Student: The target is an Hpt protein from Halorhodospira, possibly just one domain: MSDRPVIDLEELLDNIGRDEQLADMLLERIQQDLPVRLATLRDALDRGDPEAAHQVSHPIKGALASVRAVEARECARNLDDAARTGDLATARACLPGLEQAAERLEAAIKARRARTS

The starting binder is a nanobody: QLQLQESGPGLVKPSETLSLTCTVSGGSLSDPLYSWSWIRQPPGKGLEWIGHIIAGRNTRYNPSLENRVTISVDTSKNQFSLKLSSVTAADTAVYYCARQDLLYWDGGDFDYRGQGTLVTVSS

In silico complex, binder last:
């Protein structure tokens, strides 16, 4: 069992001058962008196209790192590394974990929004 | 179309303050979607991040330089500036101003960068 937060909010805030409104804007952007990007990633993996998968997974990894989504960024990094080297079997194996981490990230963003509304 | 242009003196004496200005056209320094950075490349070395400003107000600096660096903004002129105090020959470098998407910065490079301006620290 991990004690790590879904979002390292203190690190996120520190990187953007502790601007909470900006942090919420970034979290809202990834909440809206990520499902579409994951669907595109799934389609590329289903087609067996590791280069297309990498073109999608690389920006996903970057955005998850920017919002300090701890588990999700590690999952995305592993998938992106596999896609980059053409290891389709490994990339496909990583996708369910990334999708589950993204669901936990979405829940954390929604919970934060409910507390700060 | 977004353009970034550095300006300032190319020669600075040791112990004085290096001062550069980046003029931004075709975009706003107050846009919260972007960070606006100063970076430099000393001769024979790689790029070094100096610091950035976000949304026209939030600054962060490279810890190795933070005691000597100030980044400021003039929103009426859509300009942001670098001051680096107490310079030595080690501060000789090509200085660039640059922009990056704040959400996707870790997955990509700066999407716009100025031409760069050489600043030489010499007597």
């Amino acid at each position: 069992m991990s004690d790590r937060p879904v979002i390292d909010l203190e690190e996120l805030l520190d990187n953007i001058g502790r601007d909470e409104q900006l942090a919420d804007m970034l979290l809202e952007r990834i909440q809206q962008d990520l499902p579409v990007r994951l669907a595109t990633l799934r389609d590329a993996l289903d087609r067996g196209d590791p280069e297309a998968a990498h073109q999608v997974s690389h920006p996903i990894k970057g955005a998850l790192a920017s919002v300090r989504a701890v588990e999700a960024r590690e999952c995305a990094r592993n998938l992106d590394d596999a896609a980059r080297t053409g290891d389709l079997a490994t990339a496909r194996a990583c996708l369910p974990g990334l999708e589950q981490a993204a669901e936990r990230l979405e829940a954390a963003i929604k919970a934060r929004r409910a507390r700060t509304s | 179309q977004l353009q970034l242009q550095e300006s300032g003196p190319g020669l600075v004496k040791p112990s004085e303050t290096l001062s550069l200005t980046c003029t931004v056209s075709g975009g706003s320094l107050s846009d919260p979607l972007y960070s606006w950075s100063w970076i430099r490349q000393p001769p024979g070395k790689g790029l070094e991040w100096i610091g950035h400003i976000i949304a026209g107000r939030n600054t962060r600096y490279n810890p190795s330089l933070e005691n000597r660096v100030t980044i400021s903004v003039d929103t009426s002129k859509n300009q942001f500036s670098l001051k680096l105090s107490s310079v030595t020959a080690a501060d000789t470098a090509v200085y660039y101003c640059a922009r990056q998407d704040l959400l996707y910065w870790d997955g990509g490079d700066f999407d716009y960068r100025g031409q760069g301006t050489l600043v030489t620290v010499s007597s």

How does it sit?

Tutor: Numbering each chain sequentially, binder CDR3 lies across target helices bearing L26, R29, A63 and S66. CDR1 meets target M25 and R29, while CDR2 covers N15 to D19. All structures and outcomes here are computed predictions, plausible but untested by measurement.

Student: Binder L103 rests against target R29 and A63, its backbone hydrogen-bonding to S66. Would L to T at position 103 give a firmer hold?

Tutor: No, a far looser one is predicted. No reliable pose emerges, but threonine may be too short and polar here.

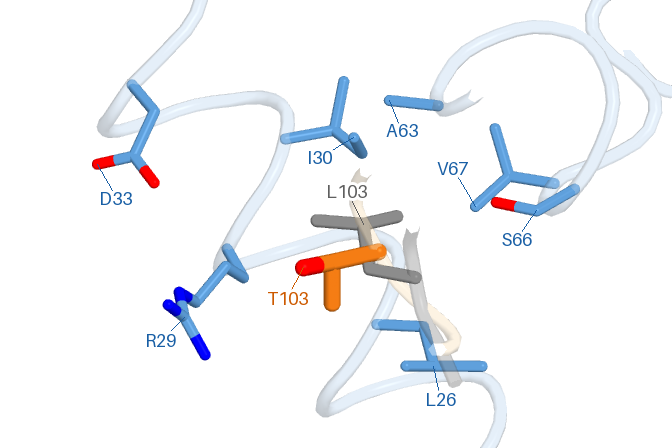
L to T at position 103, old side chain gray and new orange, with target R29, A63 and S66 in blue. Here and below, any dashes link polar atoms that lie close in one sampled model; the text follows the consensus of the predictions, so the two can differ.

Student: Binder Y104 hydrogen-bonds to target D33 and R37 and touches P59 and A63. Does Y to I at position 104 weaken or strengthen association?

Tutor: It weakens it in the model. The placement is uncertain, though isoleucine lacks the ring and hydroxyl that probably support those contacts.

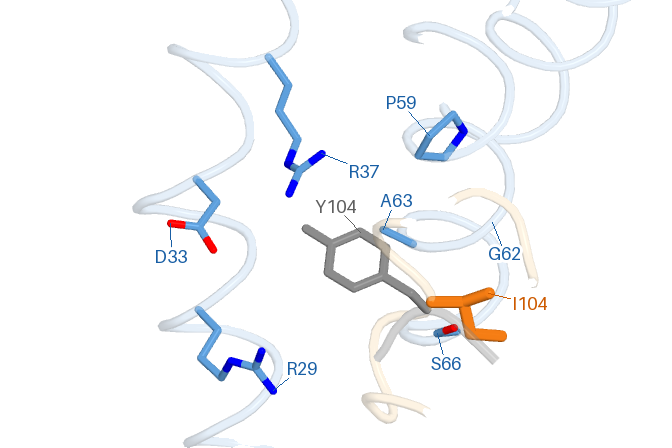
Y to I at position 104, with target D33, R37 and P59.

Student: Does L to G at position 103, removing the side chain against target R29 and A63, bind less well than the reference, our best design so far?

Tutor: Yes, less well, by prediction. Its pose is unresolved; glycine presumably leaves leucine's space empty.

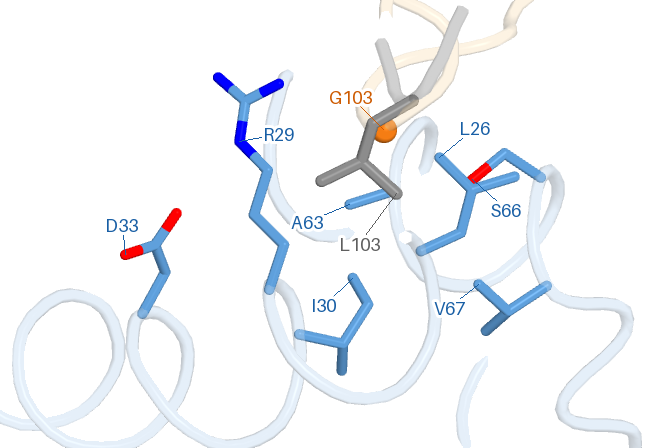
L to G at position 103, with target R29 and A63.

Student: Binder P32 touches target M25, while binder N58 touches G17 and hydrogen-bonds to D19. Do P to K at position 32 and N to F at position 58 undermine the reference?

Tutor: No, they are predicted to build on it, and both carry forward. K32 forms a salt bridge with target D19 as binder R57 loses its own, and F58 lies against target N15, I16 and G17. Either the charge pairing or the ring's packing could help.

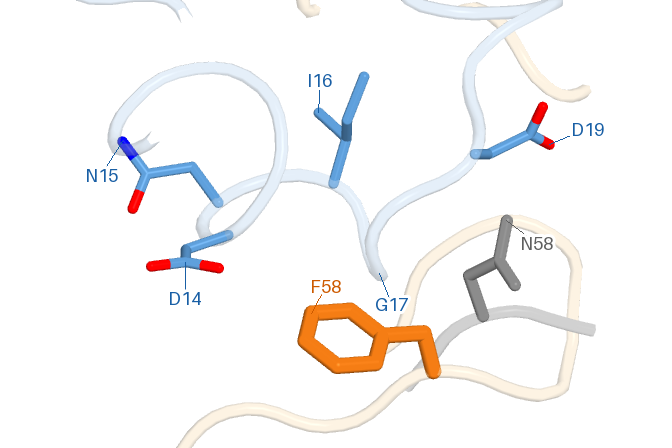
N to F at position 58, with target N15, I16 and G17.

Student: Binder L103 now touches target I30 too. Would L to F at position 103 tighten the grip?

Tutor: No, the modelled grip is much weaker, with no dependable pose. The ring may be too bulky, suggesting that hydrophobicity alone is insufficient.

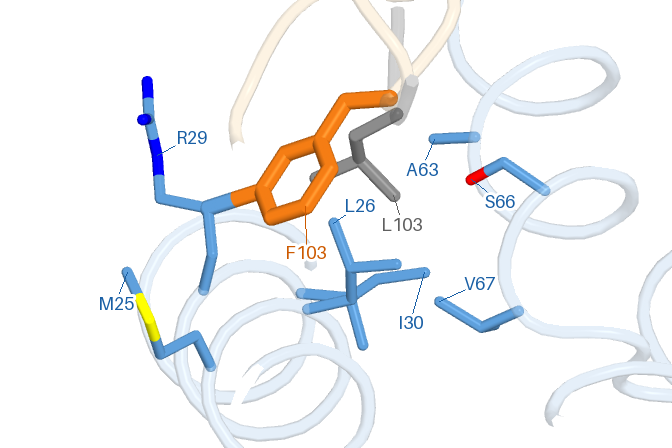
L to F at position 103, with target R29, I30 and A63.

Student: Binder L102 nestles against target L22 and L26, its backbone bonding to S66. Does L to D at position 102 strengthen or weaken association?

Tutor: It greatly weakens predicted association. The new contacts are uncertain, but burying a charge between leucines is probably costly.

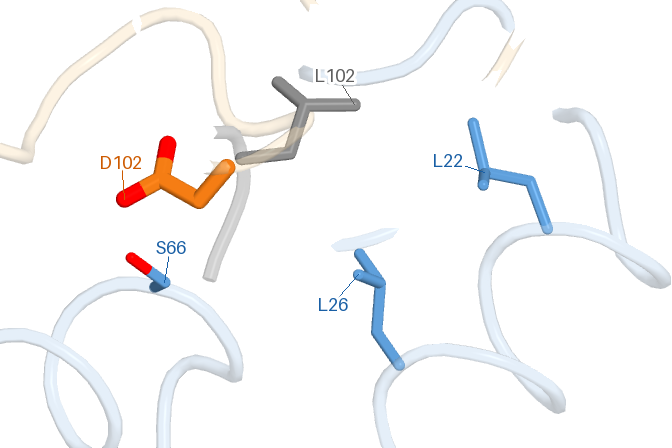
L to D at position 102, laid onto the reference pose, with target L22 and L26.

Student: Binder F58 covers target N15 to G17, and L103 meets R29, I30 and A63. With F to I at position 58 and L to G at position 103, is binding poorer?

Tutor: Yes, far poorer in the prediction. I58 keeps target I16 and G17, G103 only grazes its neighbours, and binder Y104 leaves target P59. Lost packing at either site could contribute.

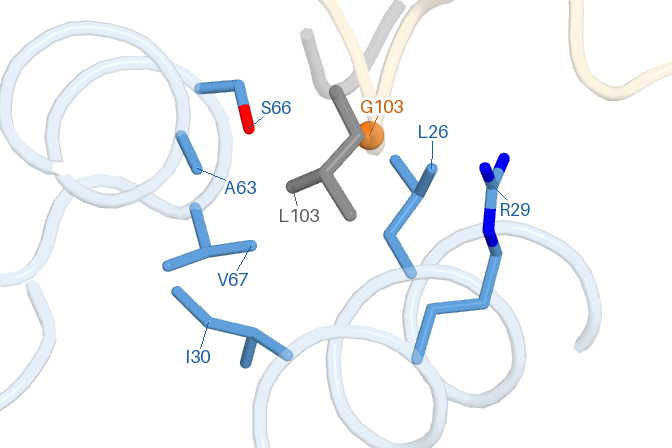
L to G at position 103, with target L26, R29 and A63.

Student: Does L to E at position 103 undermine what leucine achieves against target R29, I30 and A63?

Tutor: Yes, severely, the model suggests, and it settles on no clear pose. Despite the nearby arginine, this spot seems to need a nonpolar side chain.

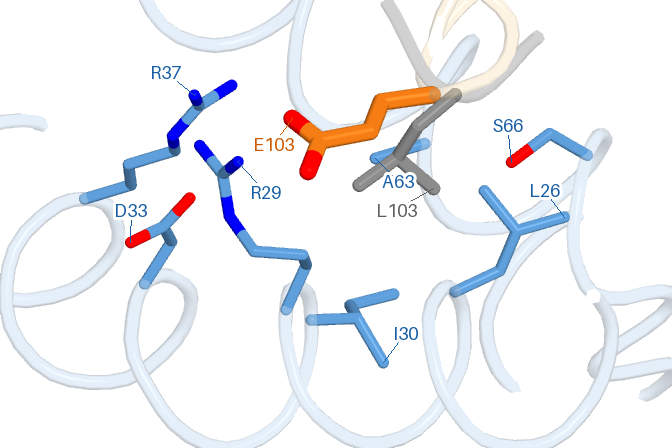
L to E at position 103, with target R29, I30 and A63.

Student: Would F to S at position 58, replacing the ring on target N15 to G17, hold more firmly?

Tutor: No, less firmly, as computed. Serine just brushes target I16 and G17, although binder R57 regains its bridge to D19. The ring's packing apparently matters.

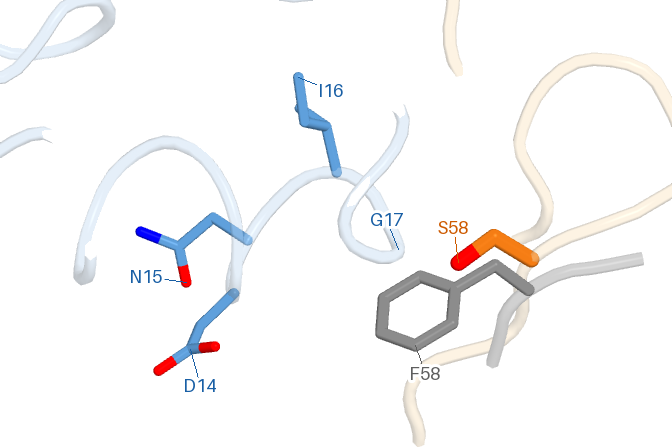
F to S at position 58, with target I16 and G17.

Student: Binder R60 hydrogen-bonds to target N15. Does R to K at position 60 weaken or strengthen association?

Tutor: It strengthens predicted association and joins the reference. Lysine keeps that bond, and binder K32 gains contact with target L22. These small changes leave the reason unclear.

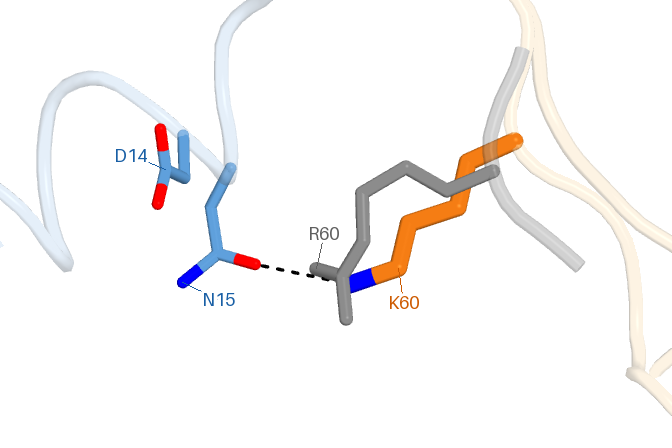
R to K at position 60, with target D14 and N15.

Student: Binder F58 sits on target I16 and G17, and L103 on R29, I30 and A63. Does the variant with F to I at position 58 and L to A at position 103 bind less well?

Tutor: Yes, it is expected to. I58 keeps those contacts, while A103 retains only the backbone bond to target S66. Binder D106 gains target A65 and a salt bridge to R68, but binder K60 nears that same positive charge. Lost leucine packing may contribute, though the mutations' effects cannot be separated.

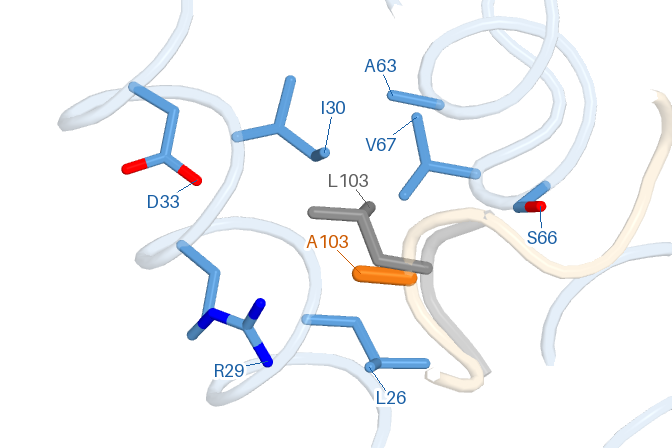
L to A at position 103, with target I30, A63 and S66.

Student: Binder W105 only skims target G62 and S66. Does W to H at position 105 undermine the reference?

Tutor: No, it improves on it in the model and is kept. H105 hydrogen-bonds to target S66, and binder D106 gains a hydrogen bond to target H58. The smaller, more polar ring may let the loop settle better.

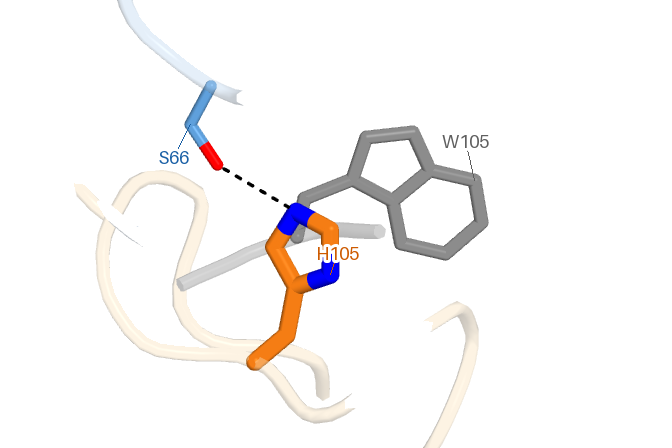
W to H at position 105, with target S66.

Student: Binder R57 currently forms a salt bridge with target D19. Would R to N at position 57 make the hold firmer?

Tutor: No, the predicted hold is about the same, so the reference stays. N57 makes no lasting target contact. The bridge seems dispensable, perhaps because binder K32 also pairs with D19.

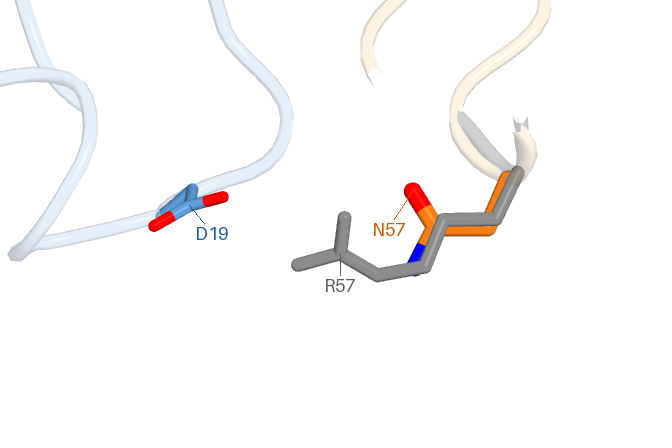
R to N at position 57, with target D19.

Student: Binder I54 touches target I16, and binder D106 leans on and hydrogen-bonds to target H58. Do I to S at position 54 and D to T at position 106 strengthen or weaken association?

Tutor: They sharply weaken it, by prediction. T106 preserves its contacts, but S54 loses hold. Binder L102 leaves target L26, while binder L33 gains R29. Lost hydrophobic packing is a plausible cause, though neither mutation appears alone.

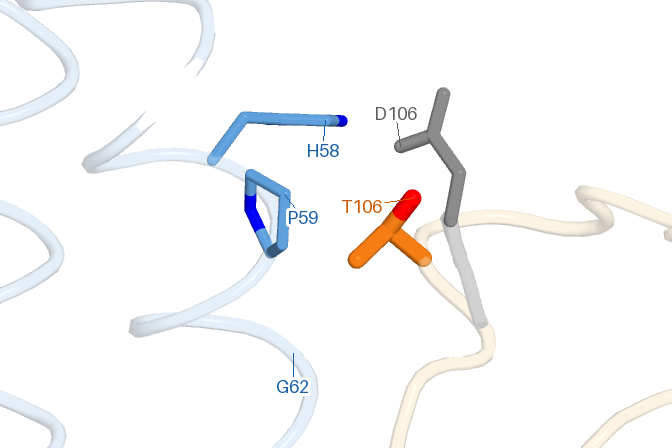
D to T at position 106, with target H58, P59 and G62.

Student: Binder D101 forms a salt bridge with target R29. Does D to Y at position 101 bind less well?

Tutor: Yes, computed binding is far weaker. Tyrosine hydrogen-bonds to R29 without pairing charges. Binder L102, Y104 and H105 lose contacts with target L26, R29 and S66 respectively, so aspartate probably helps position the loop.

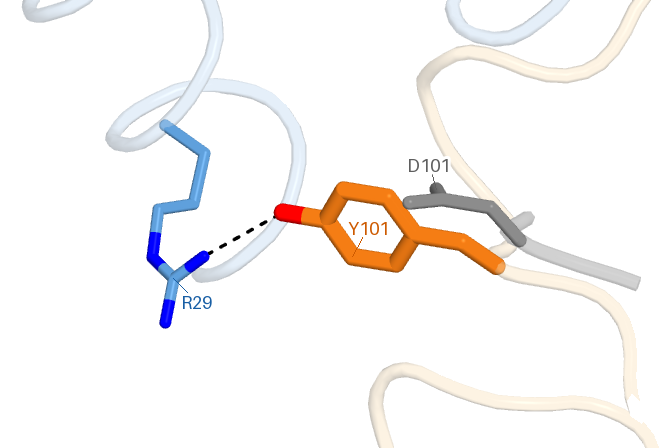
D to Y at position 101, with target R29.

Student: Binder L33 touches target M25, and D101 pairs with R29. Do L to Y at position 33 and D to E at position 101 undermine the reference?

Tutor: Yes, heavily, in the prediction. Y33 reaches target M25 and R29, and E101 keeps the bridge. However, binder K32 trades its D19 bridge for M25 contact, and L103 gains target L26 but loses I30 and the S66 bond. Either larger side chain might displace its neighbours.

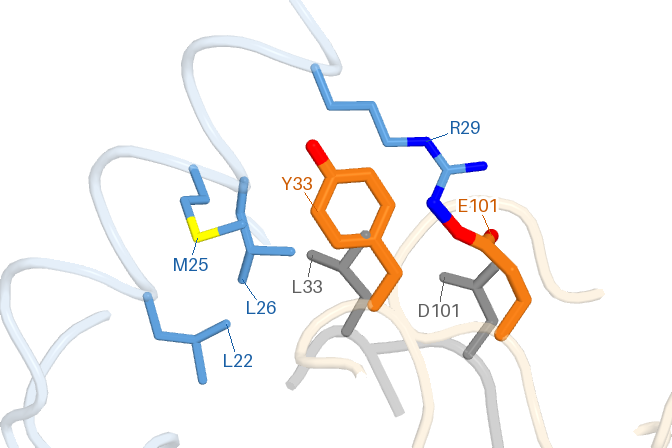
L to Y at position 33 and D to E at position 101, with target M25 and R29.

Student: Would F to L at position 58, where the ring meets target I16 and G17, grip more firmly?

Tutor: No, the expected grip is weaker. Leucine scarcely reaches either residue, and binder Y104 loses its hydrogen bond to target R37, although binder L103 gains L26. A broad, flat ring seems to suit this patch better.

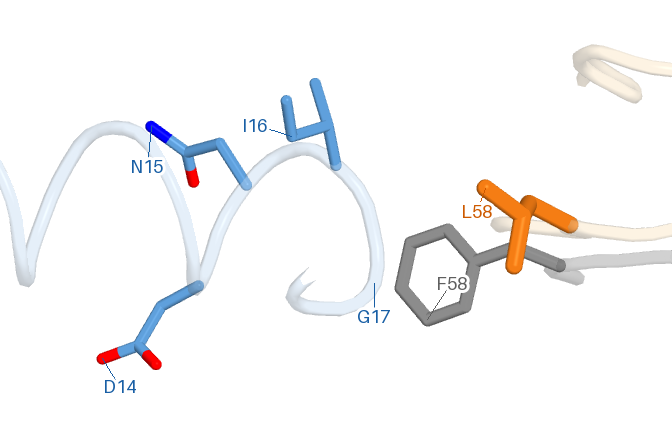
F to L at position 58, with target I16 and G17.

Student: Binder D101 pairs with target R29, while Y104 bonds to D33 and R37 and touches R29, P59 and A63. Do D to Y at position 101 and Y to E at position 104 weaken or strengthen association?

Tutor: They weaken modelled association greatly, leaving no trustworthy pose. Removing both the salt bridge and Y104's ring probably deprives CDR3 of its anchors.

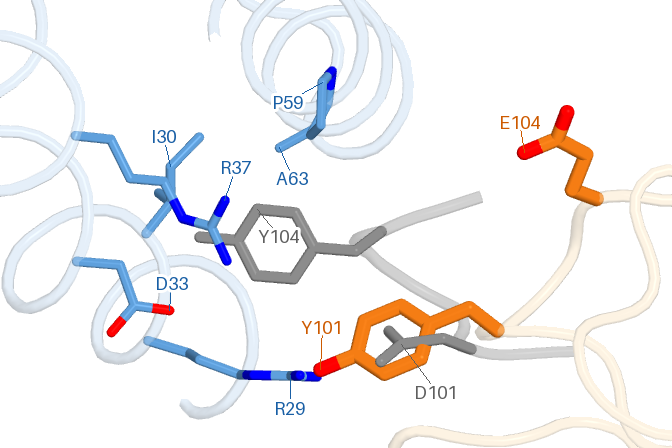
D to Y at position 101 and Y to E at position 104, laid onto the reference pose, with target R29, D33 and R37.

Student: Which design comes out best?

Tutor: The one carrying K32, F58, K60 and H105. It is predicted to bind far better than the start, with moderate confidence in its interface: QLQLQESGPGLVKPSETLSLTCTVSGGSLSDKLYSWSWIRQPPGKGLEWIGHIIAGRFTKYNPSLENRVTISVDTSKNQFSLKLSSVTAADTAVYYCARQDLLYHDGGDFDYRGQGTLVTVSS

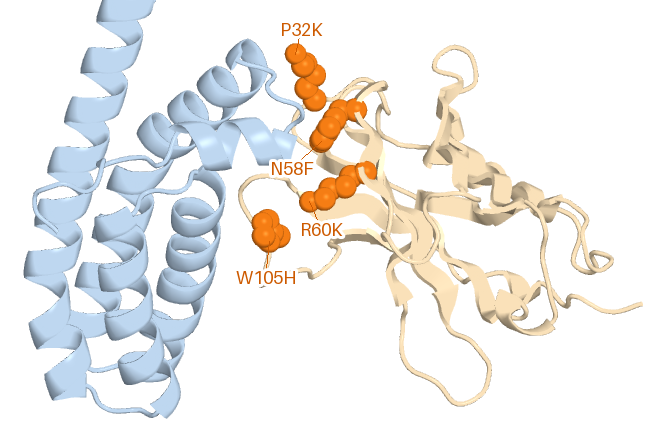
The final complex, target pale blue and binder pale orange, with side chains differing from the start as orange spheres.

Student: What does this target want from a binder?

Tutor: The predictions favor a CDR3 with leucine at 102 against target L22 and L26, and leucine at 103 against R29, I30 and A63. Around these, they favor aspartate at 101 for target R29, tyrosine at 104 for D33 and R37, and histidine at 105 for S66.

Elsewhere they prefer phenylalanine at 58 over target I16 and G17, and lysine over arginine at 60. Lysine at 32 and isoleucine at 54 look useful, though that evidence comes from paired mutations, while position 57 tolerates asparagine. They argue against negative charge at 102 or 103, shrinking or enlarging L103, and giving up the aspartate at 101 or the rings at 58 and 104.